The starting design is a nanobody that sits against a bacterial HTH asnC-type domain-containing protein, using its framework as well as its CDR loops.

Target: MKFPALDLIDRCLLDLLQADARQSLDRLAEAVSLSAPAVQRRIKRLRESGVIVRDAVEIQPAAVGLPMTFIVTVELEHERADQVDKFRRKVANEALVQQCYYVTGDSDFVIIALAQSMDDFEAMTRRLFFDDANIRRFRTAVVMGKPLRSLAVPANYVADPPQRGSAAGS

Starting nanobody: QVQLVESGGGLVQSGDSLRLSCTASGRSLSDLAVGWYRQAPGKRRELVADIRRTGRIQYADSVKGRFTISRDNTKDTVYLQMNSLKPEDTAVYYCNAYIVEELRAYWGKGTQVTVSS

The two are predicted to dock like this:
């Protein structure tokens, strides 16, 4: 997927909206010193182009009876494309799974899951992993304490790309 | 409070060159993303070029190959070198900086560039 080029104003608006999406159009316009219609046009373009994926709310899991968070690493026996896709679809159907990443390294997937209790989590692992011959191993860690949890993307942070032929990488 | 000041605009003929300068009061530009925008009468303000703190640069398609943005940290100045100017480059040129820790963008008052045929 190819996204439009973003200028400095677009990036500023993305940072502002991630900090407080309920800000009025007038406050956003003041922050970037543009008219409200100019800001509105930019935000509309950012949504239509897919740079802004969607508007959503963040909920405290404990407030809805899901106080526990688990990190699960999964090793598959075989990693053919169809097997990876099958696993991803199974995980996508599990309501307690918040995030699932296909990764490099010693494990194939890293999963973030919510649960009501240890027993609730164990039942989830049986649904996902029990009787799946392609699961070599999974390991769990219980999240302790209050996690730093954010999906925010720093819209104005970019390291220089590697330069071909310069040899001196930074 | 940051104030940006543009300079170097003027009246020139088609094919001429100009160099615009942007400086700041109250803050160094060396650790900021800085951009040049332009606005012709009756048109929307549009990006011309920007340079990030990391040195990454982008240009509008209409100026690629003719304009060059650069940063001189010894003078704390961002430049826009404009070569092979055309009448359609006529506009007010604005410097812009985004200060991440404030979540605010600042603009200069602009400098007029007029290119006659």
């Amino acid at each position: 997927m190819k996204f439009p080029a973003l200028d400095l104003i677009d990036r500023c608006l993305l940072d502002l909206l991630q900090a407080d999406a309920r800000q009025s159009l007038d406050r956003l316009a003041e922050a970037v010193s543009l008219s409200a219609p100019a800001v509105q046009r930019r935000i509309k373009r950012l949504r239509e182009s897919g740079v802004i994926v969607r508007d959503a709310v963040e909920i405290q899991p404990a407030a809805v009876g899901l106080p526990m968070t688990f990190i699960v690493t999964v090793e598959l026996e075989h990693e053919r494309a169809d097997q990876v896709d099958k696993f991803r679809r199974k995980v996508a159907n599990e309501a307690l799974v918040q995030q699932c990443y296909y990764v490099t390294g010693d494990s194939d997937f890293v999963i973030i899951a919510l649960a009501q209790s240890m027993d609730d989590f164990e039942a989830m692992t049986r649904r996902l992993f029990f009787d799946d011959a392609n699961i070599r191993r999974f390991r769990t860690a219980v999240v302790m304490g209050k996690p730093l949890r954010s999906l925010a993307v720093p819209a104005n942070y970019v390291a220089d790309p590697p330069q071909r032929g310069s040899a001196a990488g930074s | 409070q940051v104030q940006l000041v543009e300079s170097g605009g003027g009246l020139v003929q088609s094919g001429d060159s100009l160099r615009l300068s942007c400086t700041a009061s109250g803050r160094s530009l060396s650790d900021l993303a800085v951009g040049w925008y332009r606005q012709a009468p009756g048109k929307r303000r549009e990006l011309v070029a920007d340079i990030r703190r990391t040195g990454r640069i982008q240009y509008a398609d209409s100026v690629k190959g003719r304009f060059t943005i650069s940063r001189d940290n010894t003078k704390d100045t961002v430049y826009l070198q404009m070569n092979s100017l055309k009448p359609e480059d006529t506009a007010v040129y604005y410097c812009n900086a985004y200060i991440v820790e404030e979540l605010r963008a600042y603009w200069g008052k602009g400098t007029q560039v007029t290119v006659s045929s």

Numbering is sequential along each chain, with no antibody scheme. All structures and effects on binding here are computed predictions, presumably reasonable guesses but not measurements.

In CDR3, Tyr98 lies against target Cys12, Asp15 and Asn156, and Ala105 pairs its backbone with target Ala31. Ala33 of CDR1 and Asp50 of CDR2 meet target Leu8, while Arg52 and Thr54 reach the target loop around Val158. From the framework, Tyr37 hydrogen-bonds to target Asp7, and Trp107 rests on target Ile9, Ser33 and Leu34. Each variant is made from the best design so far, called the template.

The modeled complex suggests that D50Y greatly loosens binding relative to the template. Binder Asp50 lies against target Leu8, and with tyrosine there the nanobody has no reliable placement. The ring may be too bulky for the space.

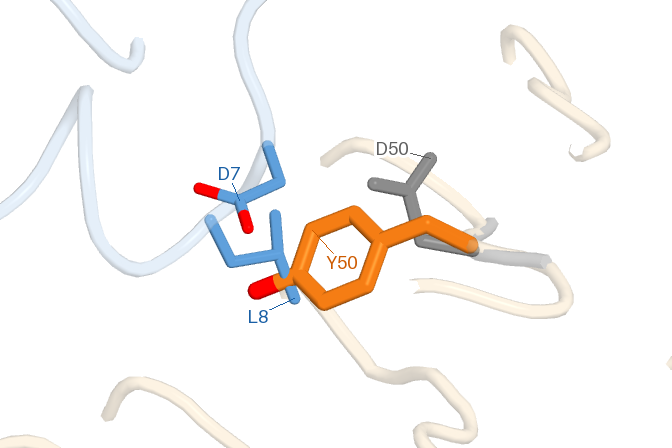
D50Y overlaid on the template's pose near target Asp7 and Leu8, with the old side chain gray, the new one orange and target residues blue. Throughout, dashed lines are the polar contacts of just the one model drawn; only those that persist from model to model count as bonds in the text.

Introduce T54V/R104N and the prediction is a large decline in binding. Binder Thr54, which touches target Val158 and Ala159, loses its hydroxyl, while CDR3 Arg104, which only grazes target Cys12, Glu30 and Ala31, loses its charge. The resulting pose is uncertain, and either mutation could be responsible.

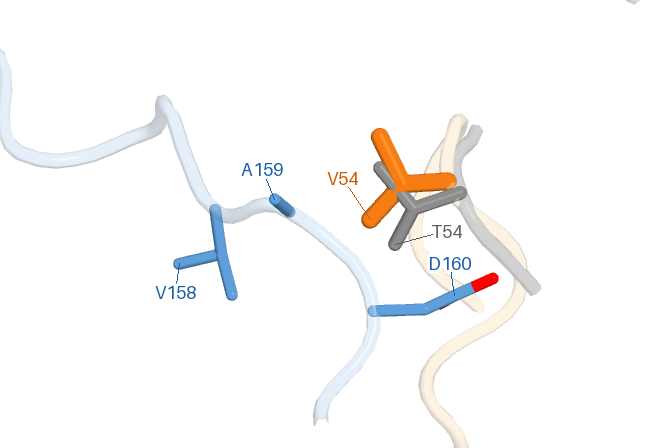
T54V on the template's pose, beside target Val158, Ala159 and Asp160.

Variant D50Q/Y98E gives a large loss in predicted affinity. It neutralizes binder Asp50 beside target Leu8 and removes the tyrosine that hydrogen-bonds to target Asp15. No dependable pose emerges, but a glutamate near that aspartate would plausibly be repelled.

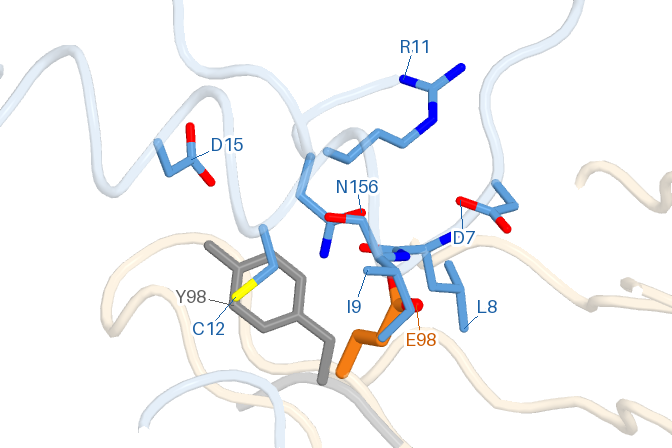
Y98E on the template's pose, near target Arg11, Cys12, Asp15 and Asn156.

Predicted binding after D50E/Y98S is sharply reduced. The acid beside target Leu8 grows longer, the ring covering target Cys12 gives way to a small polar group, and the model cannot settle on an arrangement.

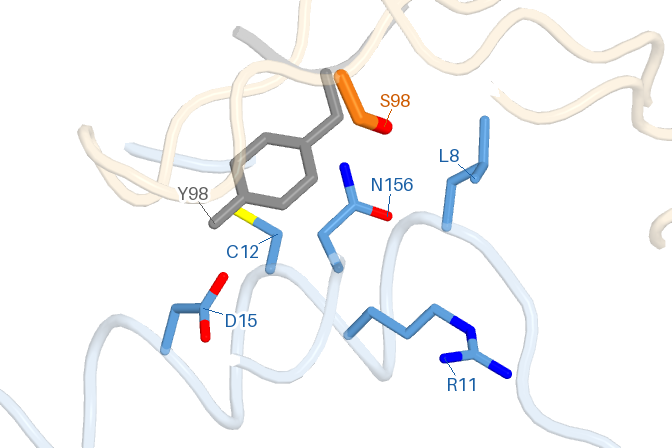
Y98S on the template's pose, near target Leu8, Cys12, Asp15 and Asn156.

Modeling suggests that Y98S alone loosens binding. The pose is again unresolved, though serine presumably cannot cover target Cys12 as tyrosine does. The loss is smaller than with D50E/Y98S, which implies that lengthening binder Asp50 carries its own cost.

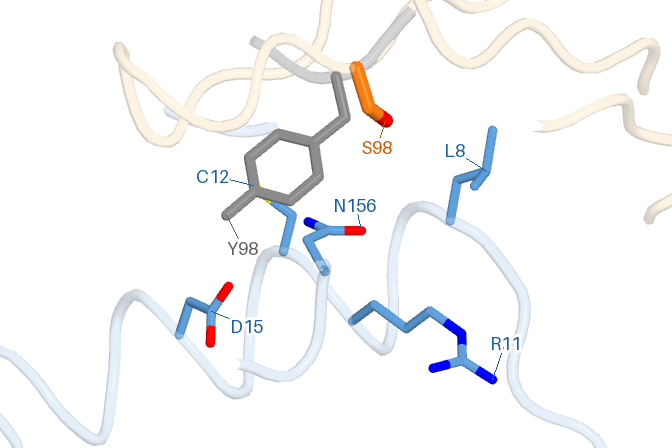
Y98S with target Leu8, Arg11, Cys12, Asp15 and Asn156.

Introduce T54H/R104V and expected binding falls steeply. An imidazole replaces the threonine against target Val158 and Ala159, and a short hydrophobe replaces the arginine near target Glu30. With no trustworthy pose, the contacts cannot explain the loss.

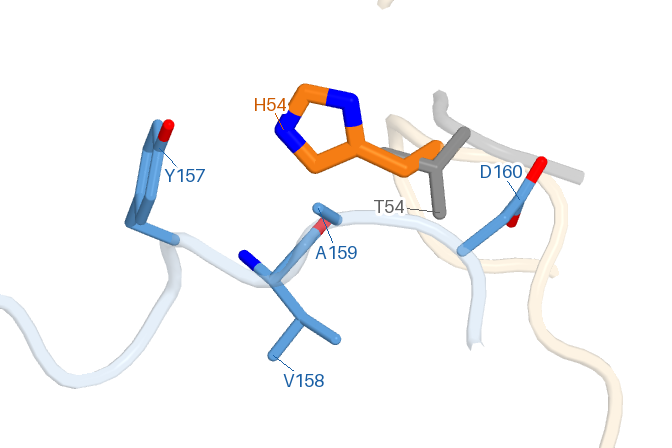
T54H on the template's pose, along target Tyr157 to Asp160.

Variant V100G brings a large predicted affinity loss. Val100 in CDR3 rests on target Asn156, and the glycine variant has no clear placement. Removing the side chain probably sacrifices that contact and may make the loop more flexible.

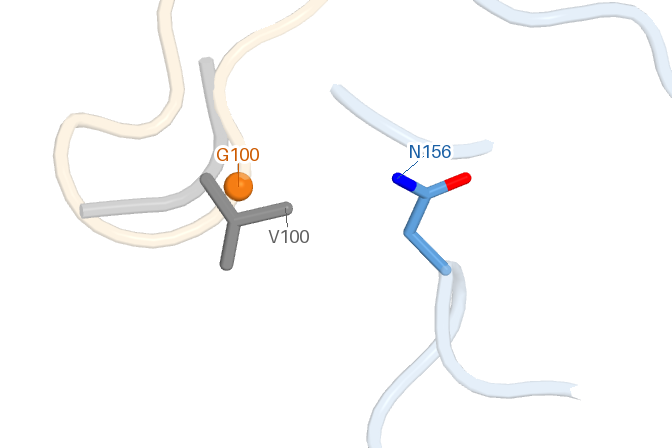
V100G on the template's pose, next to target Asn156.

Binding after N96D/L103F is computed to be much weaker. In CDR3, Asn96 only brushes target Leu8 and Ile9, while Leu103 lies on target Leu16. A charge beside hydrophobic residues or an oversized ring could each be costly, but the variant's pose is too uncertain to tell.

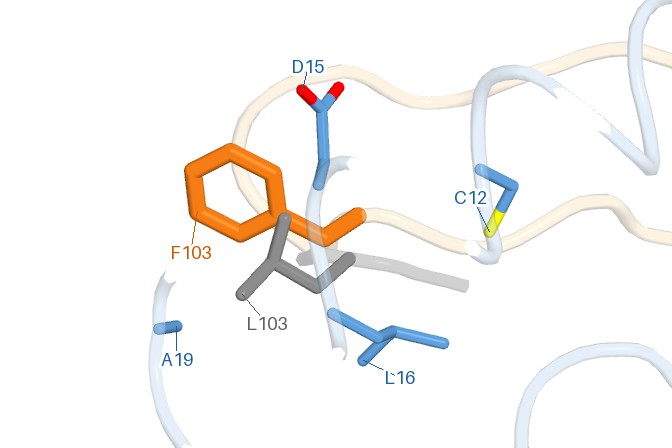
L103F on the template's pose, near target Cys12, Asp15, Leu16 and Ala19.

The modeled complex suggests that T54N/Y98L greatly tightens binding, and this variant becomes the template. Binder Asn54 stays against target Val158 and gains a hydrogen bond to the backbone of Ala159, a natural partner for an amide. Leu98 keeps target Cys12 but gives up Asp15 and Asn156, so the tyrosine's hydrogen bond appears dispensable here. Elsewhere, binder Arg52 now contacts target Arg11 and hydrogen-bonds to the Asn156 backbone, and the backbone of binder Ala105 bonds to target Ser33. Neither mutation can be credited alone.

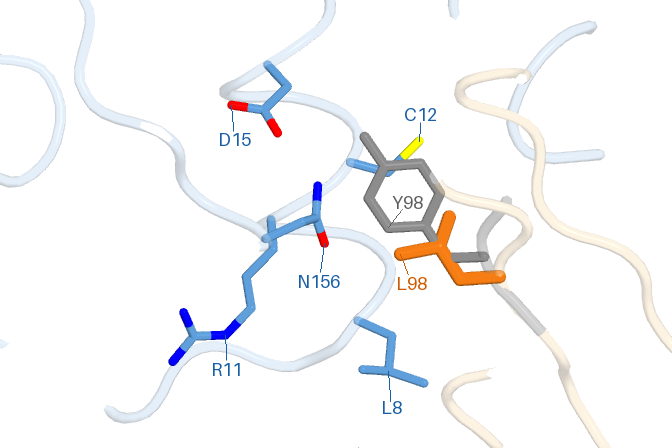
Y98L with target Leu8, Arg11, Cys12, Asp15 and Asn156.

Introduce L98I/R104Y into this template and predicted binding drops sharply, with no reliable pose. Isoleucine branches closer to the backbone than leucine and may fit target Cys12 less well. Alternatively, losing binder Arg104 may matter despite its slight contact with target Glu30.

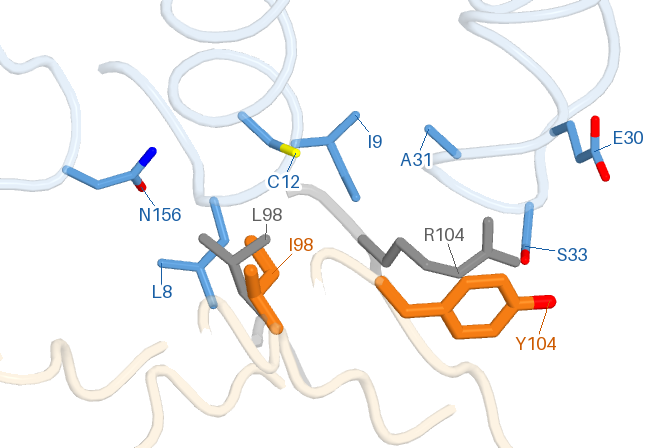
L98I/R104Y on the template's pose, near target Leu8, Cys12, Glu30 and Ala31.

Variant R52M/L98F shows a large loss in computed affinity. Binder Met52 only skims target Val158, lacking the arginine's contact with Arg11 and its bond to the Asn156 backbone. Phe98 keeps target Cys12 and reaches Asn156, but binder Val100 loses its contact there, and binder Ala105 loses its bond to target Ser33. The larger ring may be displacing CDR3, although its effect is not isolated.

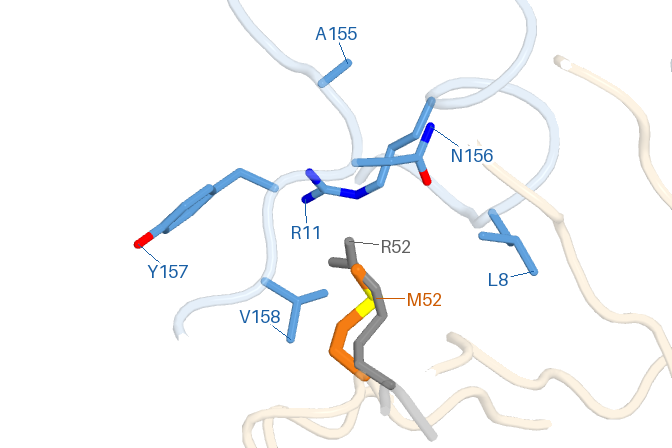
R52M with target Leu8, Arg11, Asn156 and Val158.

Modeled binding after N54Y/R104H is greatly reduced. Tyrosine removes the binder amide that bonds to the backbone of target Ala159, and histidine largely removes the positive charge near target Glu30. Either could matter, and the new contacts cannot be assigned with confidence.

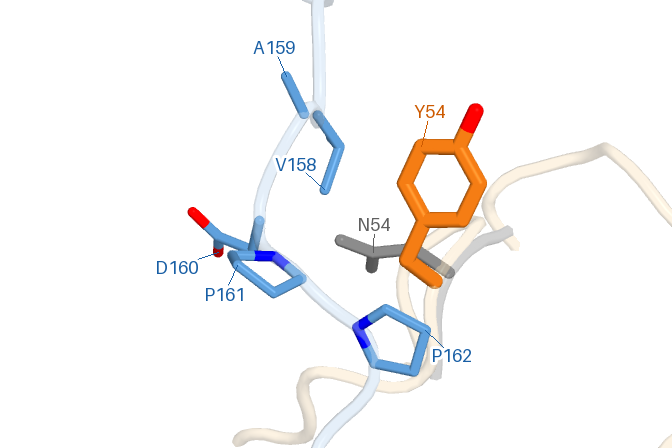
N54Y along target Val158 to Pro162.

The model suggests that R52E leaves binding about the same, so the template keeps Arg52. Glutamate still touches target Val158 but loses the Arg11 contact and the Asn156 backbone bond, while binder Asn54 picks up target Pro161. Relief of the repulsion between binder Arg52 and target Arg11 may offset those losses.

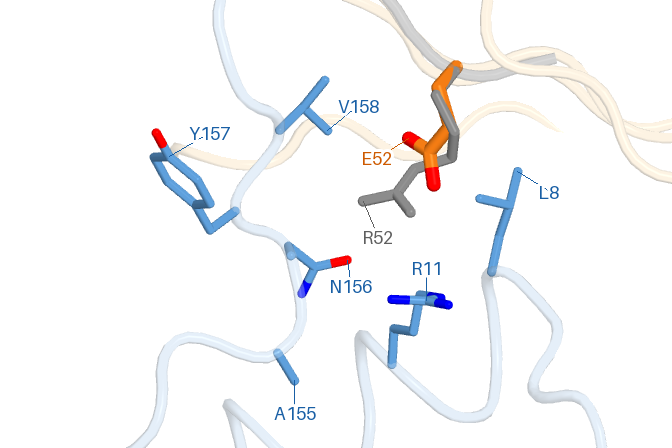
R52E with target Leu8, Arg11, Asn156 and Val158.

Introduce A105G and the result is a large predicted decline in binding. Binder Ala105 touches target Val32, and its backbone hydrogen-bonds to Ala31 and Ser33. Glycine could in principle keep those bonds, yet it yields no dependable pose, so the methyl group probably provides packing or steadies the backbone.

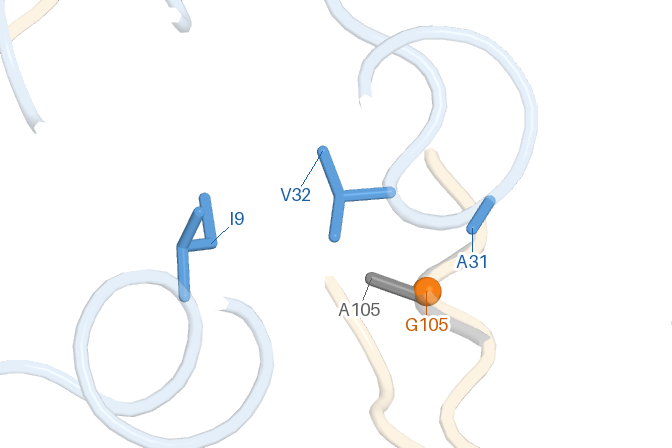
A105G with target Ile9, Ala31 and Val32.

Variant A105I gives a predicted affinity gain and becomes the template. Isoleucine retains the backbone bonds and the contact with target Val32, and extends to Leu8, Ile9 and Cys12. It appears to fill a hydrophobic patch that alanine covers only partly and glycine would leave bare. Binder Tyr37 also shifts its packing from target Asp7 to Ile9, and binder Leu98 reaches target Asn156.

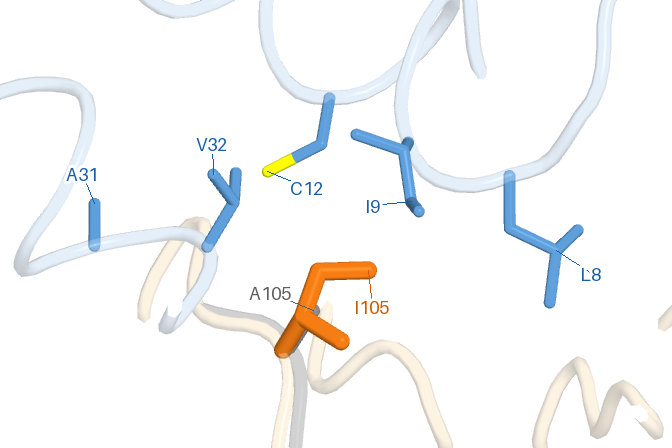
A105I with target Leu8, Ile9, Cys12, Ala31 and Val32.

Predicted binding after A33D/I105V is improved, and both mutations are kept. Binder Asp33 stays against target Leu8 and adds a salt bridge to Arg11. The shorter Val105 lets go of target Ile9 but holds isoleucine's other contacts. Binder Asn96 and Leu98 close onto target Leu8 as binder Asp50 leaves it, and target Asn156 trades its contact with Leu98 for a backbone hydrogen bond from binder Arg53. The salt bridge is a plausible source of the gain, but no variant separates the two mutations.

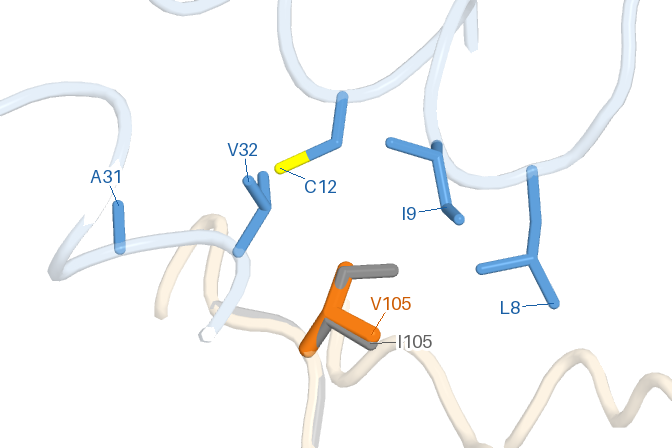
I105V with target Leu8, Ile9, Cys12, Ala31 and Val32.

The best design overall carries A33D/T54N/Y98L/A105V relative to the start. It is predicted to bind far better, and its interface is modeled with confidence.

Final nanobody: QVQLVESGGGLVQSGDSLRLSCTASGRSLSDLDVGWYRQAPGKRRELVADIRRNGRIQYADSVKGRFTISRDNTKDTVYLQMNSLKPEDTAVYYCNALIVEELRVYWGKGTQVTVSS

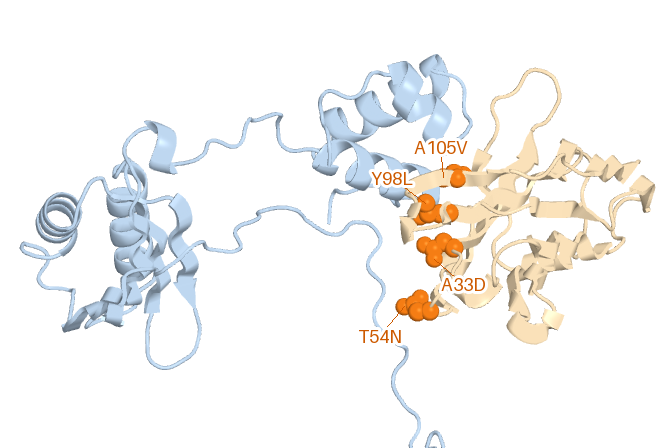
The whole final complex, with the target pale blue, the binder pale orange and side chains that differ from the start as orange spheres.

The predictions favor a binder that covers target Leu8, Cys12 and Val32 with aliphatic side chains: valine or isoleucine at position 105, whose backbone bonds to target Ala31 and Ser33, and leucine at 98. Around that patch they favor matched polar groups, with Asp33 facing target Arg11 and Asn54 facing the backbone of target Ala159. The support for Asp33, Asn54, Leu98 and Val105 comes from paired mutations. Position 52 accepts arginine or glutamate, and framework Tyr37 and Trp107 remain in the interface but are untested.

The predictions disfavor glycine at binder positions 100 and 105, serine at 98 and larger side chains at 50. Every variant that replaces Arg104 also fares badly, as does N96D/L103F, so those residues are best left alone, though their individual roles remain unresolved.